# Designing a minibinder for a Streptomyces GntR family regulator

How can a small protein grip a surface that is partly oily and partly charged? This site on a GntR family transcriptional regulator from Streptomyces mixes phenylalanines and leucines with arginines, a lysine and exposed backbone, all of which a 64-residue binder must accommodate.

Target sequence: MTDETLPERTALYRLYDANEQLLYIGISNNPEARWERHKMFRTWWPDVARRHVEWLPSRDAAFVAEETAIQAEAPRFNGAHNFPLAPFDPETWPQLPGRGGRAEKLADLIRLEITSGRWPPGSRIPNCRALGEATGTGKTVATHAIRILRQEERLTLLHGFGLFVNDENNRLRPHGRRNPAA

Starting binder: SSEEEKYEENPGEDAEDPINQLAFLFFQLRRYTNQFIRSGGDPKILRKIIRTMMQIREVIEENQ

Nothing here is measured: the structures and effects on binding are computed, and are presumably reasonable guesses. Each mutant is built on the incumbent, the best design so far, and compared with it. Residues belong to the binder unless marked as the target's.

## The charged rim

What does Glu4→Ser + Glu9→Asp + Arg38→Asn do? All three original residues form salt bridges with the target: Glu4 to Arg150, Glu9 to Arg129 and Lys139, and Arg38 to Asp167. Predicted binding is about the same. The binder shifts and loses these bridges, along with Glu16's to target Arg34, while Asp9 only grazes target Asn127. Exposed ion pairs may gain little over contact with water.

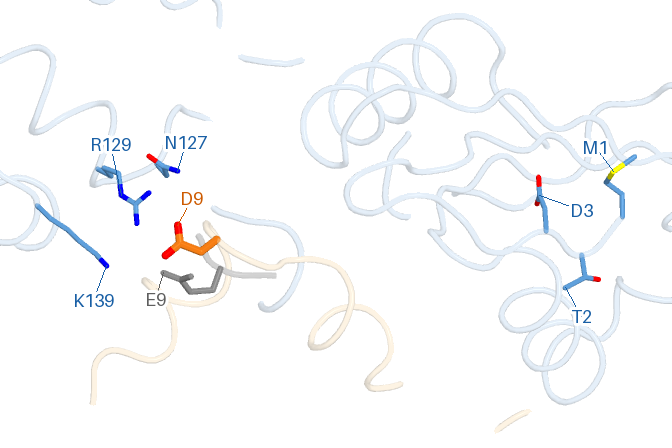
Glu9→Asp near target Asn127, Arg129 and Lys139, with the old side chain gray, the new one orange and target residues blue. Here and below, any dashes link polar atoms that lie close in one sampled model; a bond that most other predictions lack is treated as absent in the text.

How does Glu8→Gln fare? In the first helix, Glu8 lies against target Asn127 and Cys128, hydrogen bonding to the latter's backbone. Predicted affinity holds steady. Glutamine keeps that bond, so the charge seems unnecessary.

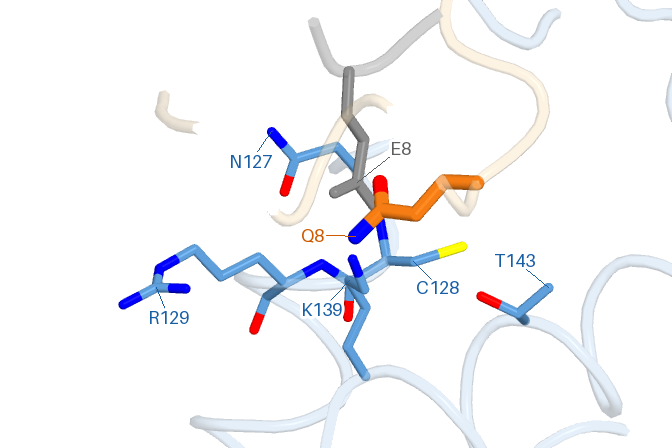
Glu8→Gln beside target Asn127 and Cys128.

What if the third helix carries Glu62→Asp? Glu62 rests on target Phe41, Arg42 and Thr43, pairing with the arginine. The replacement is expected neither to help nor to hurt. The shorter aspartate makes no lasting contact, suggesting that those interactions contribute little.

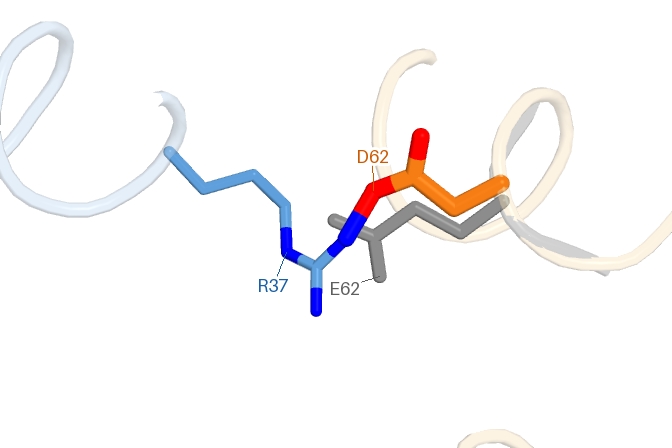
Glu62→Asp with target Arg37.

And Gly12→Glu + Glu62→Gln + Asn63→His? Gly12, in the loop after the first helix, brushes target Phe63 and Gly160, Glu62 pairs with target Arg42, and Asn63 has no regular partner. Predicted binding hardly changes. The binder shifts and none of the new residues holds onto the target, so Glu62's bridge again looks dispensable.

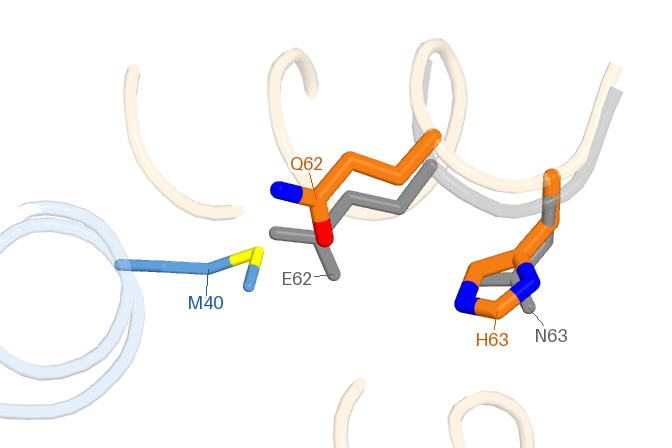
Glu62→Gln + Asn63→His with target Met40.

## The first helix and its loop

What follows from Glu16→Asp? This loop glutamate leans on target Arg34 and forms a salt bridge with it. Predicted affinity stays level. Aspartate keeps the bridge without the packing, so either acid appears to serve.

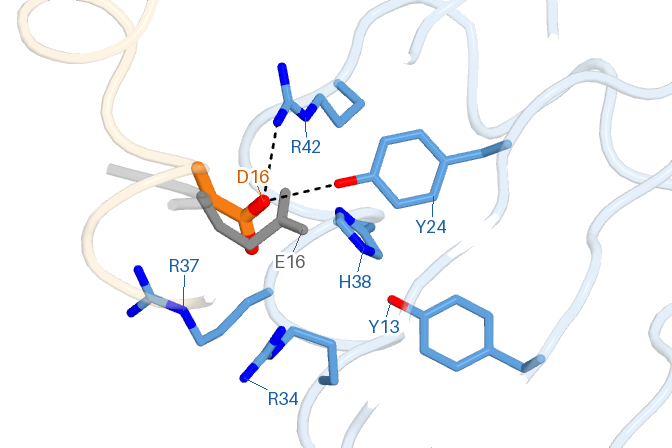
Glu16→Asp near target Arg34, Arg37 and Arg42.

What is the effect of Tyr7→Phe? Tyr7 sits against target Leu157. Predicted binding is comparable. Phenylalanine retains that contact and adds target His159, implying that the hydroxyl is not needed.

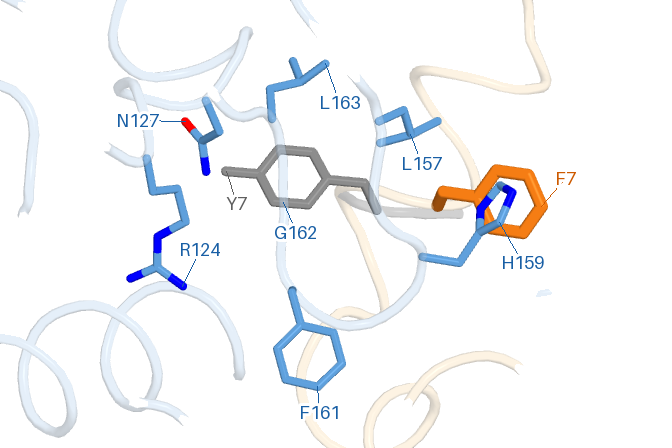
Tyr7→Phe beside target Leu157 and His159.

How about Glu5→Gln, where the glutamate lies along target Lys139? No real change in affinity is predicted. Glutamine only skims the lysine, and Glu9 loses both its salt bridges, further evidence that these pairings may count for little.

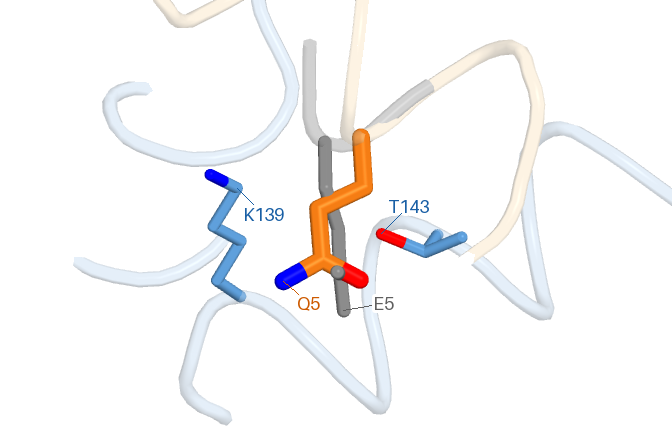
Glu5→Gln near target Lys139 and Thr143.

## Across the binding face

What happens with Glu13→Asp + Arg51→Met + Glu62→Arg? Loop residue Glu13 lightly touches target Arg34 and Arg37, Arg51 in the third helix grazes target Arg76, and Glu62 pairs with target Arg42. Predicted binding is much as before. Asp13 and Met51 find no stable partners, while Arg62 rests on target Thr43. Position 62 apparently tolerates even a reversed charge.

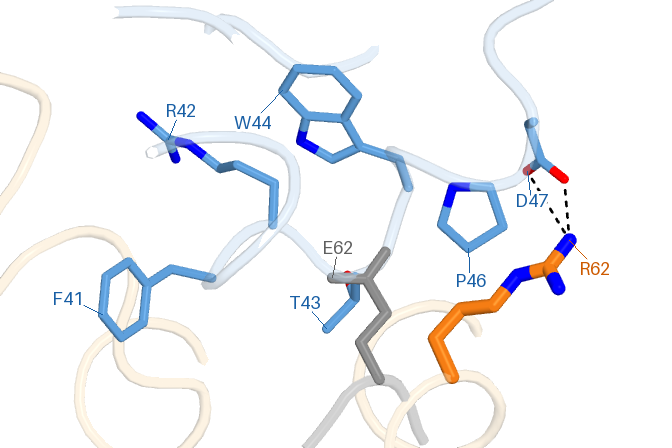
Glu62→Arg near target Phe41, Arg42 and Thr43.

Where does Glu8→Thr + Asp14→Leu + Asp17→Lys lead? Glu8 bonds to the backbone of target Cys128; in the loop, Asp14 brushes target His159 and Gly160, and Asp17 has no steady contact. Predicted affinity decreases sharply, and the mutant is dropped. It cannot be placed reliably on the target, so contacts offer no explanation. Removing three acids near a basic surface, or reshaping the loop, could be responsible.

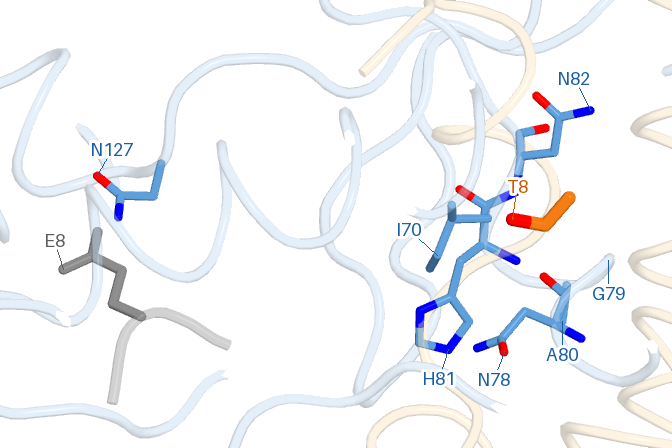
Glu8→Thr, overlaid on the incumbent's pose, with target Asn127, His81 and Asn82.

What comes of Glu5→Asp + Leu25→Arg + Phe27→Leu? Glu5 touches target Lys139; in the second helix, Leu25 meets target Ala80, and Phe27 nestles against target Gly122, Leu158 and Phe164. The combination is expected to hurt badly and is set aside. No trustworthy bound arrangement emerges. Adding charge and shrinking an aromatic side chain at a nonpolar patch are plausible causes, though neither is isolated.

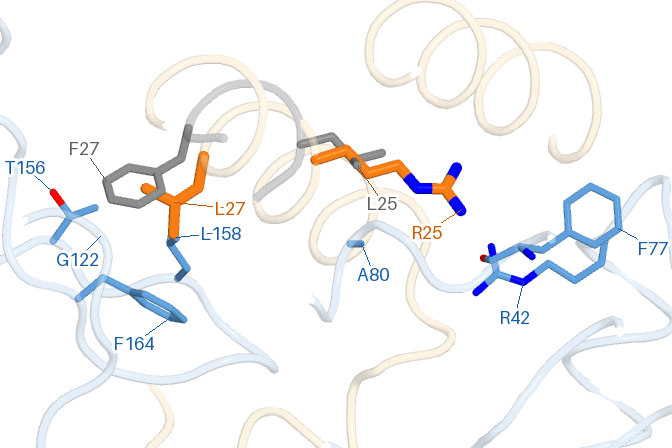
Phe27→Leu + Leu25→Arg, overlaid on the incumbent's pose, with target Ala80, Leu158 and Phe164.

How does the binder respond to Glu3→Ser? Near the chain's start, Glu3 rests on target His159. Predicted binding barely moves, leaving the starting design as the incumbent. Serine just reaches target Leu157, so the longer side chain seems optional.

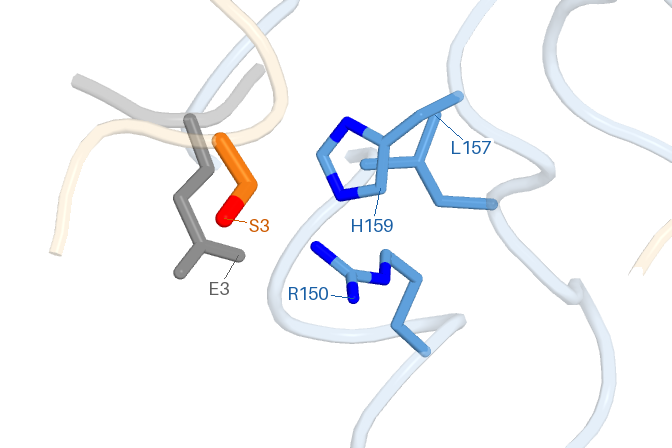
Glu3→Ser near target Leu157 and His159.

## The second and third helices

What does Arg31→Thr bring? Arg31, in the second helix, lies against target Gly122. Predicted binding is stronger, and this mutant becomes the incumbent. Threonine sits on target Pro121 instead. A compact side chain with a methyl group probably suits the proline ring, and avoids confining a long, charged arginine.

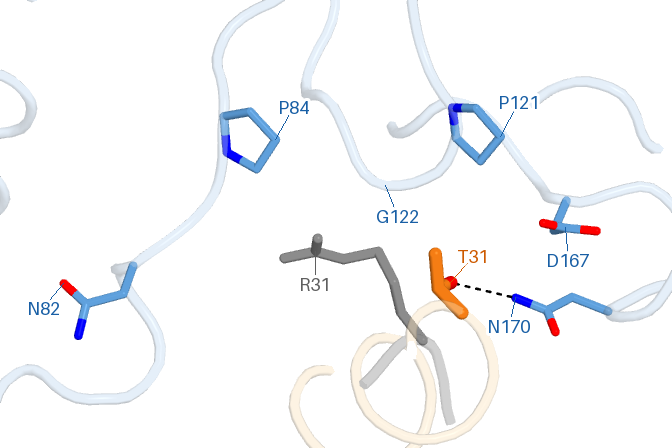
Arg31→Thr beside target Pro121 and Gly122.

What about Arg51→Asp? In the incumbent, Arg51 makes only glancing contact with target Asn82. Predicted affinity increases, so Asp51 joins Thr31. Aspartate settles against target Arg76 and Phe77, forming a salt bridge with the arginine. Since methionine here brought no gain in an earlier combination, adding negative charge may matter more than simply removing the positive one.

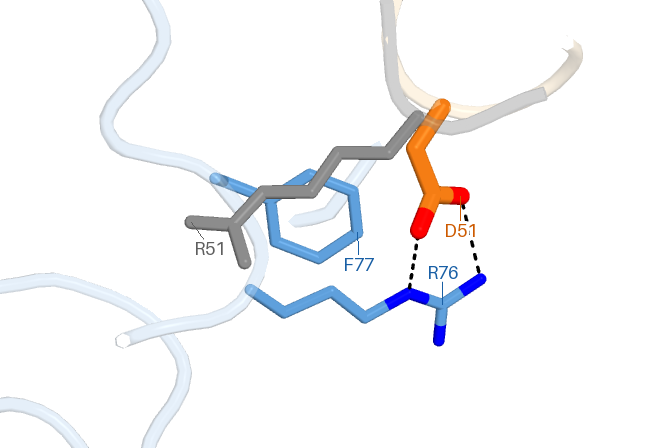
Arg51→Asp beside target Arg76 and Phe77.

## The loop and the flanking helices

What results from Glu8→Ile + Asn10→Lys + Glu16→His? Glu8 still bonds to the backbone of target Cys128, while Asn10 and, by now, Glu16 lack steady partners. The set is expected to help, and all three enter the incumbent. Ile8 only brushes target Asn127 and Cys128, and Lys10 stays free, but His16 lies against target Ile27 and Phe63 and hydrogen bonds to target Glu66. Elsewhere, Met54 reaches target Thr43, Glu61 meets target Phe41, and Glu62 pairs with target Arg34. Histidine's polar ring suits its mixed surroundings, although the gain cannot be assigned to one replacement.

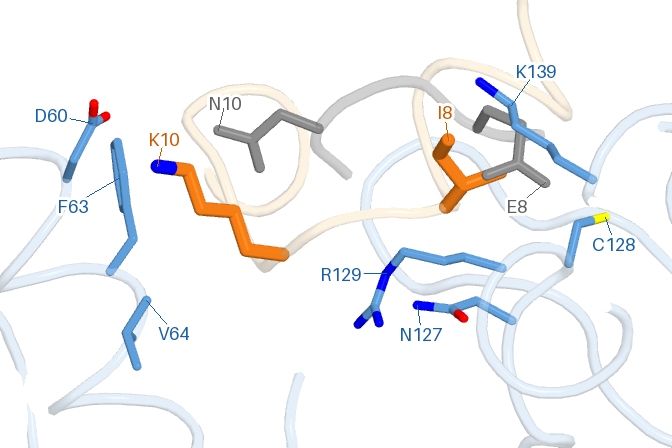
Glu8→Ile + Asn10→Lys with target Phe63, Asn127 and Cys128.

How does Met54→Glu play out? In the third helix, Met54 now rests on target Thr43. Predicted binding is far weaker, so methionine stays. Glutamate makes no lasting contact, Gln55 loses its bond to the backbone of target Gly79, and Phe27 and Asn34 lose contact with target Thr156 and Asp167, respectively. Methionine's nonpolar bulk may help seat both helices.

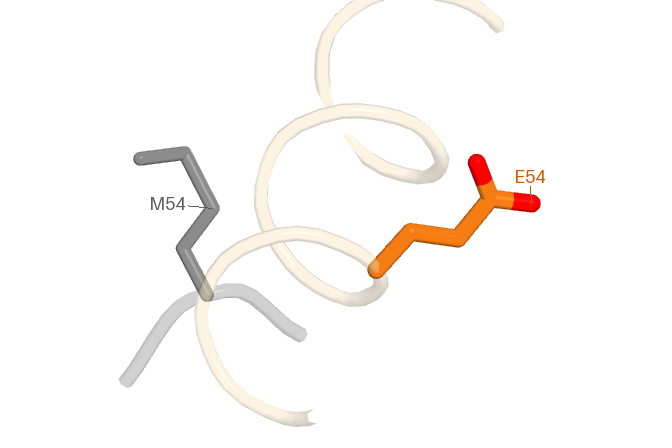
Met54→Glu, with no target residue close enough to be drawn.

What does Lys6→Arg change? Lys6, in the first helix, has no regular target partner. Predicted affinity is essentially unchanged, and the incumbent stands. Arginine also stays unengaged, as might be expected of a like-for-like swap, although Glu9 gains a bridge to target Lys139.

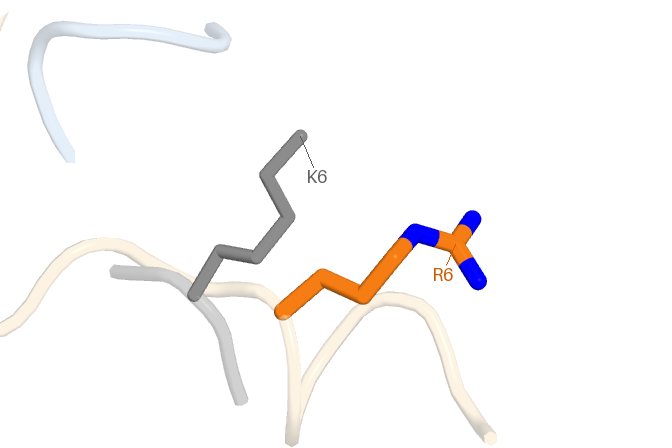
Lys6→Arg, with no target residue near enough to be drawn.

## What this target wants

The best design carries Glu8→Ile + Asn10→Lys + Glu16→His + Arg31→Thr + Arg51→Asp. Its interface is modelled with confidence, and its predicted binding is far stronger than the starting design's.

Final binder: SSEEEKYIEKPGEDAHDPINQLAFLFFQLRTYTNQFIRSGGDPKILRKIIDTMMQIREVIEENQ

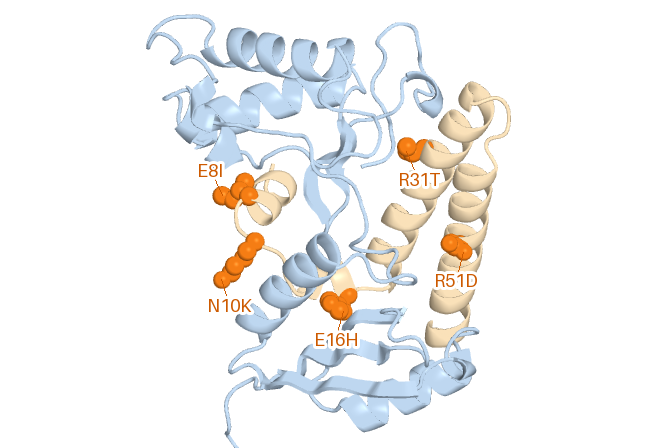
The final complex, with the target pale blue, the binder pale orange and side chains that differ from the start as orange spheres.

The predictions favor an aromatic center on the second helix. Phe24, never varied, covers target Ala80, Phe83, Leu158, Phe161 and Phe164, while Phe27 meets target Gly122, Thr156, Leu158 and Phe164. Around them, Leu25 touches target Gly79, and Gln28 and Gln55 hydrogen bond to the target's backbone.

They also favor compact threonine at 31 against target Pro121, nonpolar methionine at 54 against target Thr43, and aspartate at 51, although its bridge to target Arg76 is not among the final model's contacts. Histidine at 16, combining ring packing with a hydrogen bond, is favored as part of a set with Ile8 and Lys10.

Several salt bridges on the rim, including those from positions 4, 9, 38 and 62, look negotiable. The clearest thing to avoid is glutamate at 54. The predictions also warn, only through combined replacements, against charging position 25 while shrinking 27, and against removing the acids at 8, 14 and 17 together.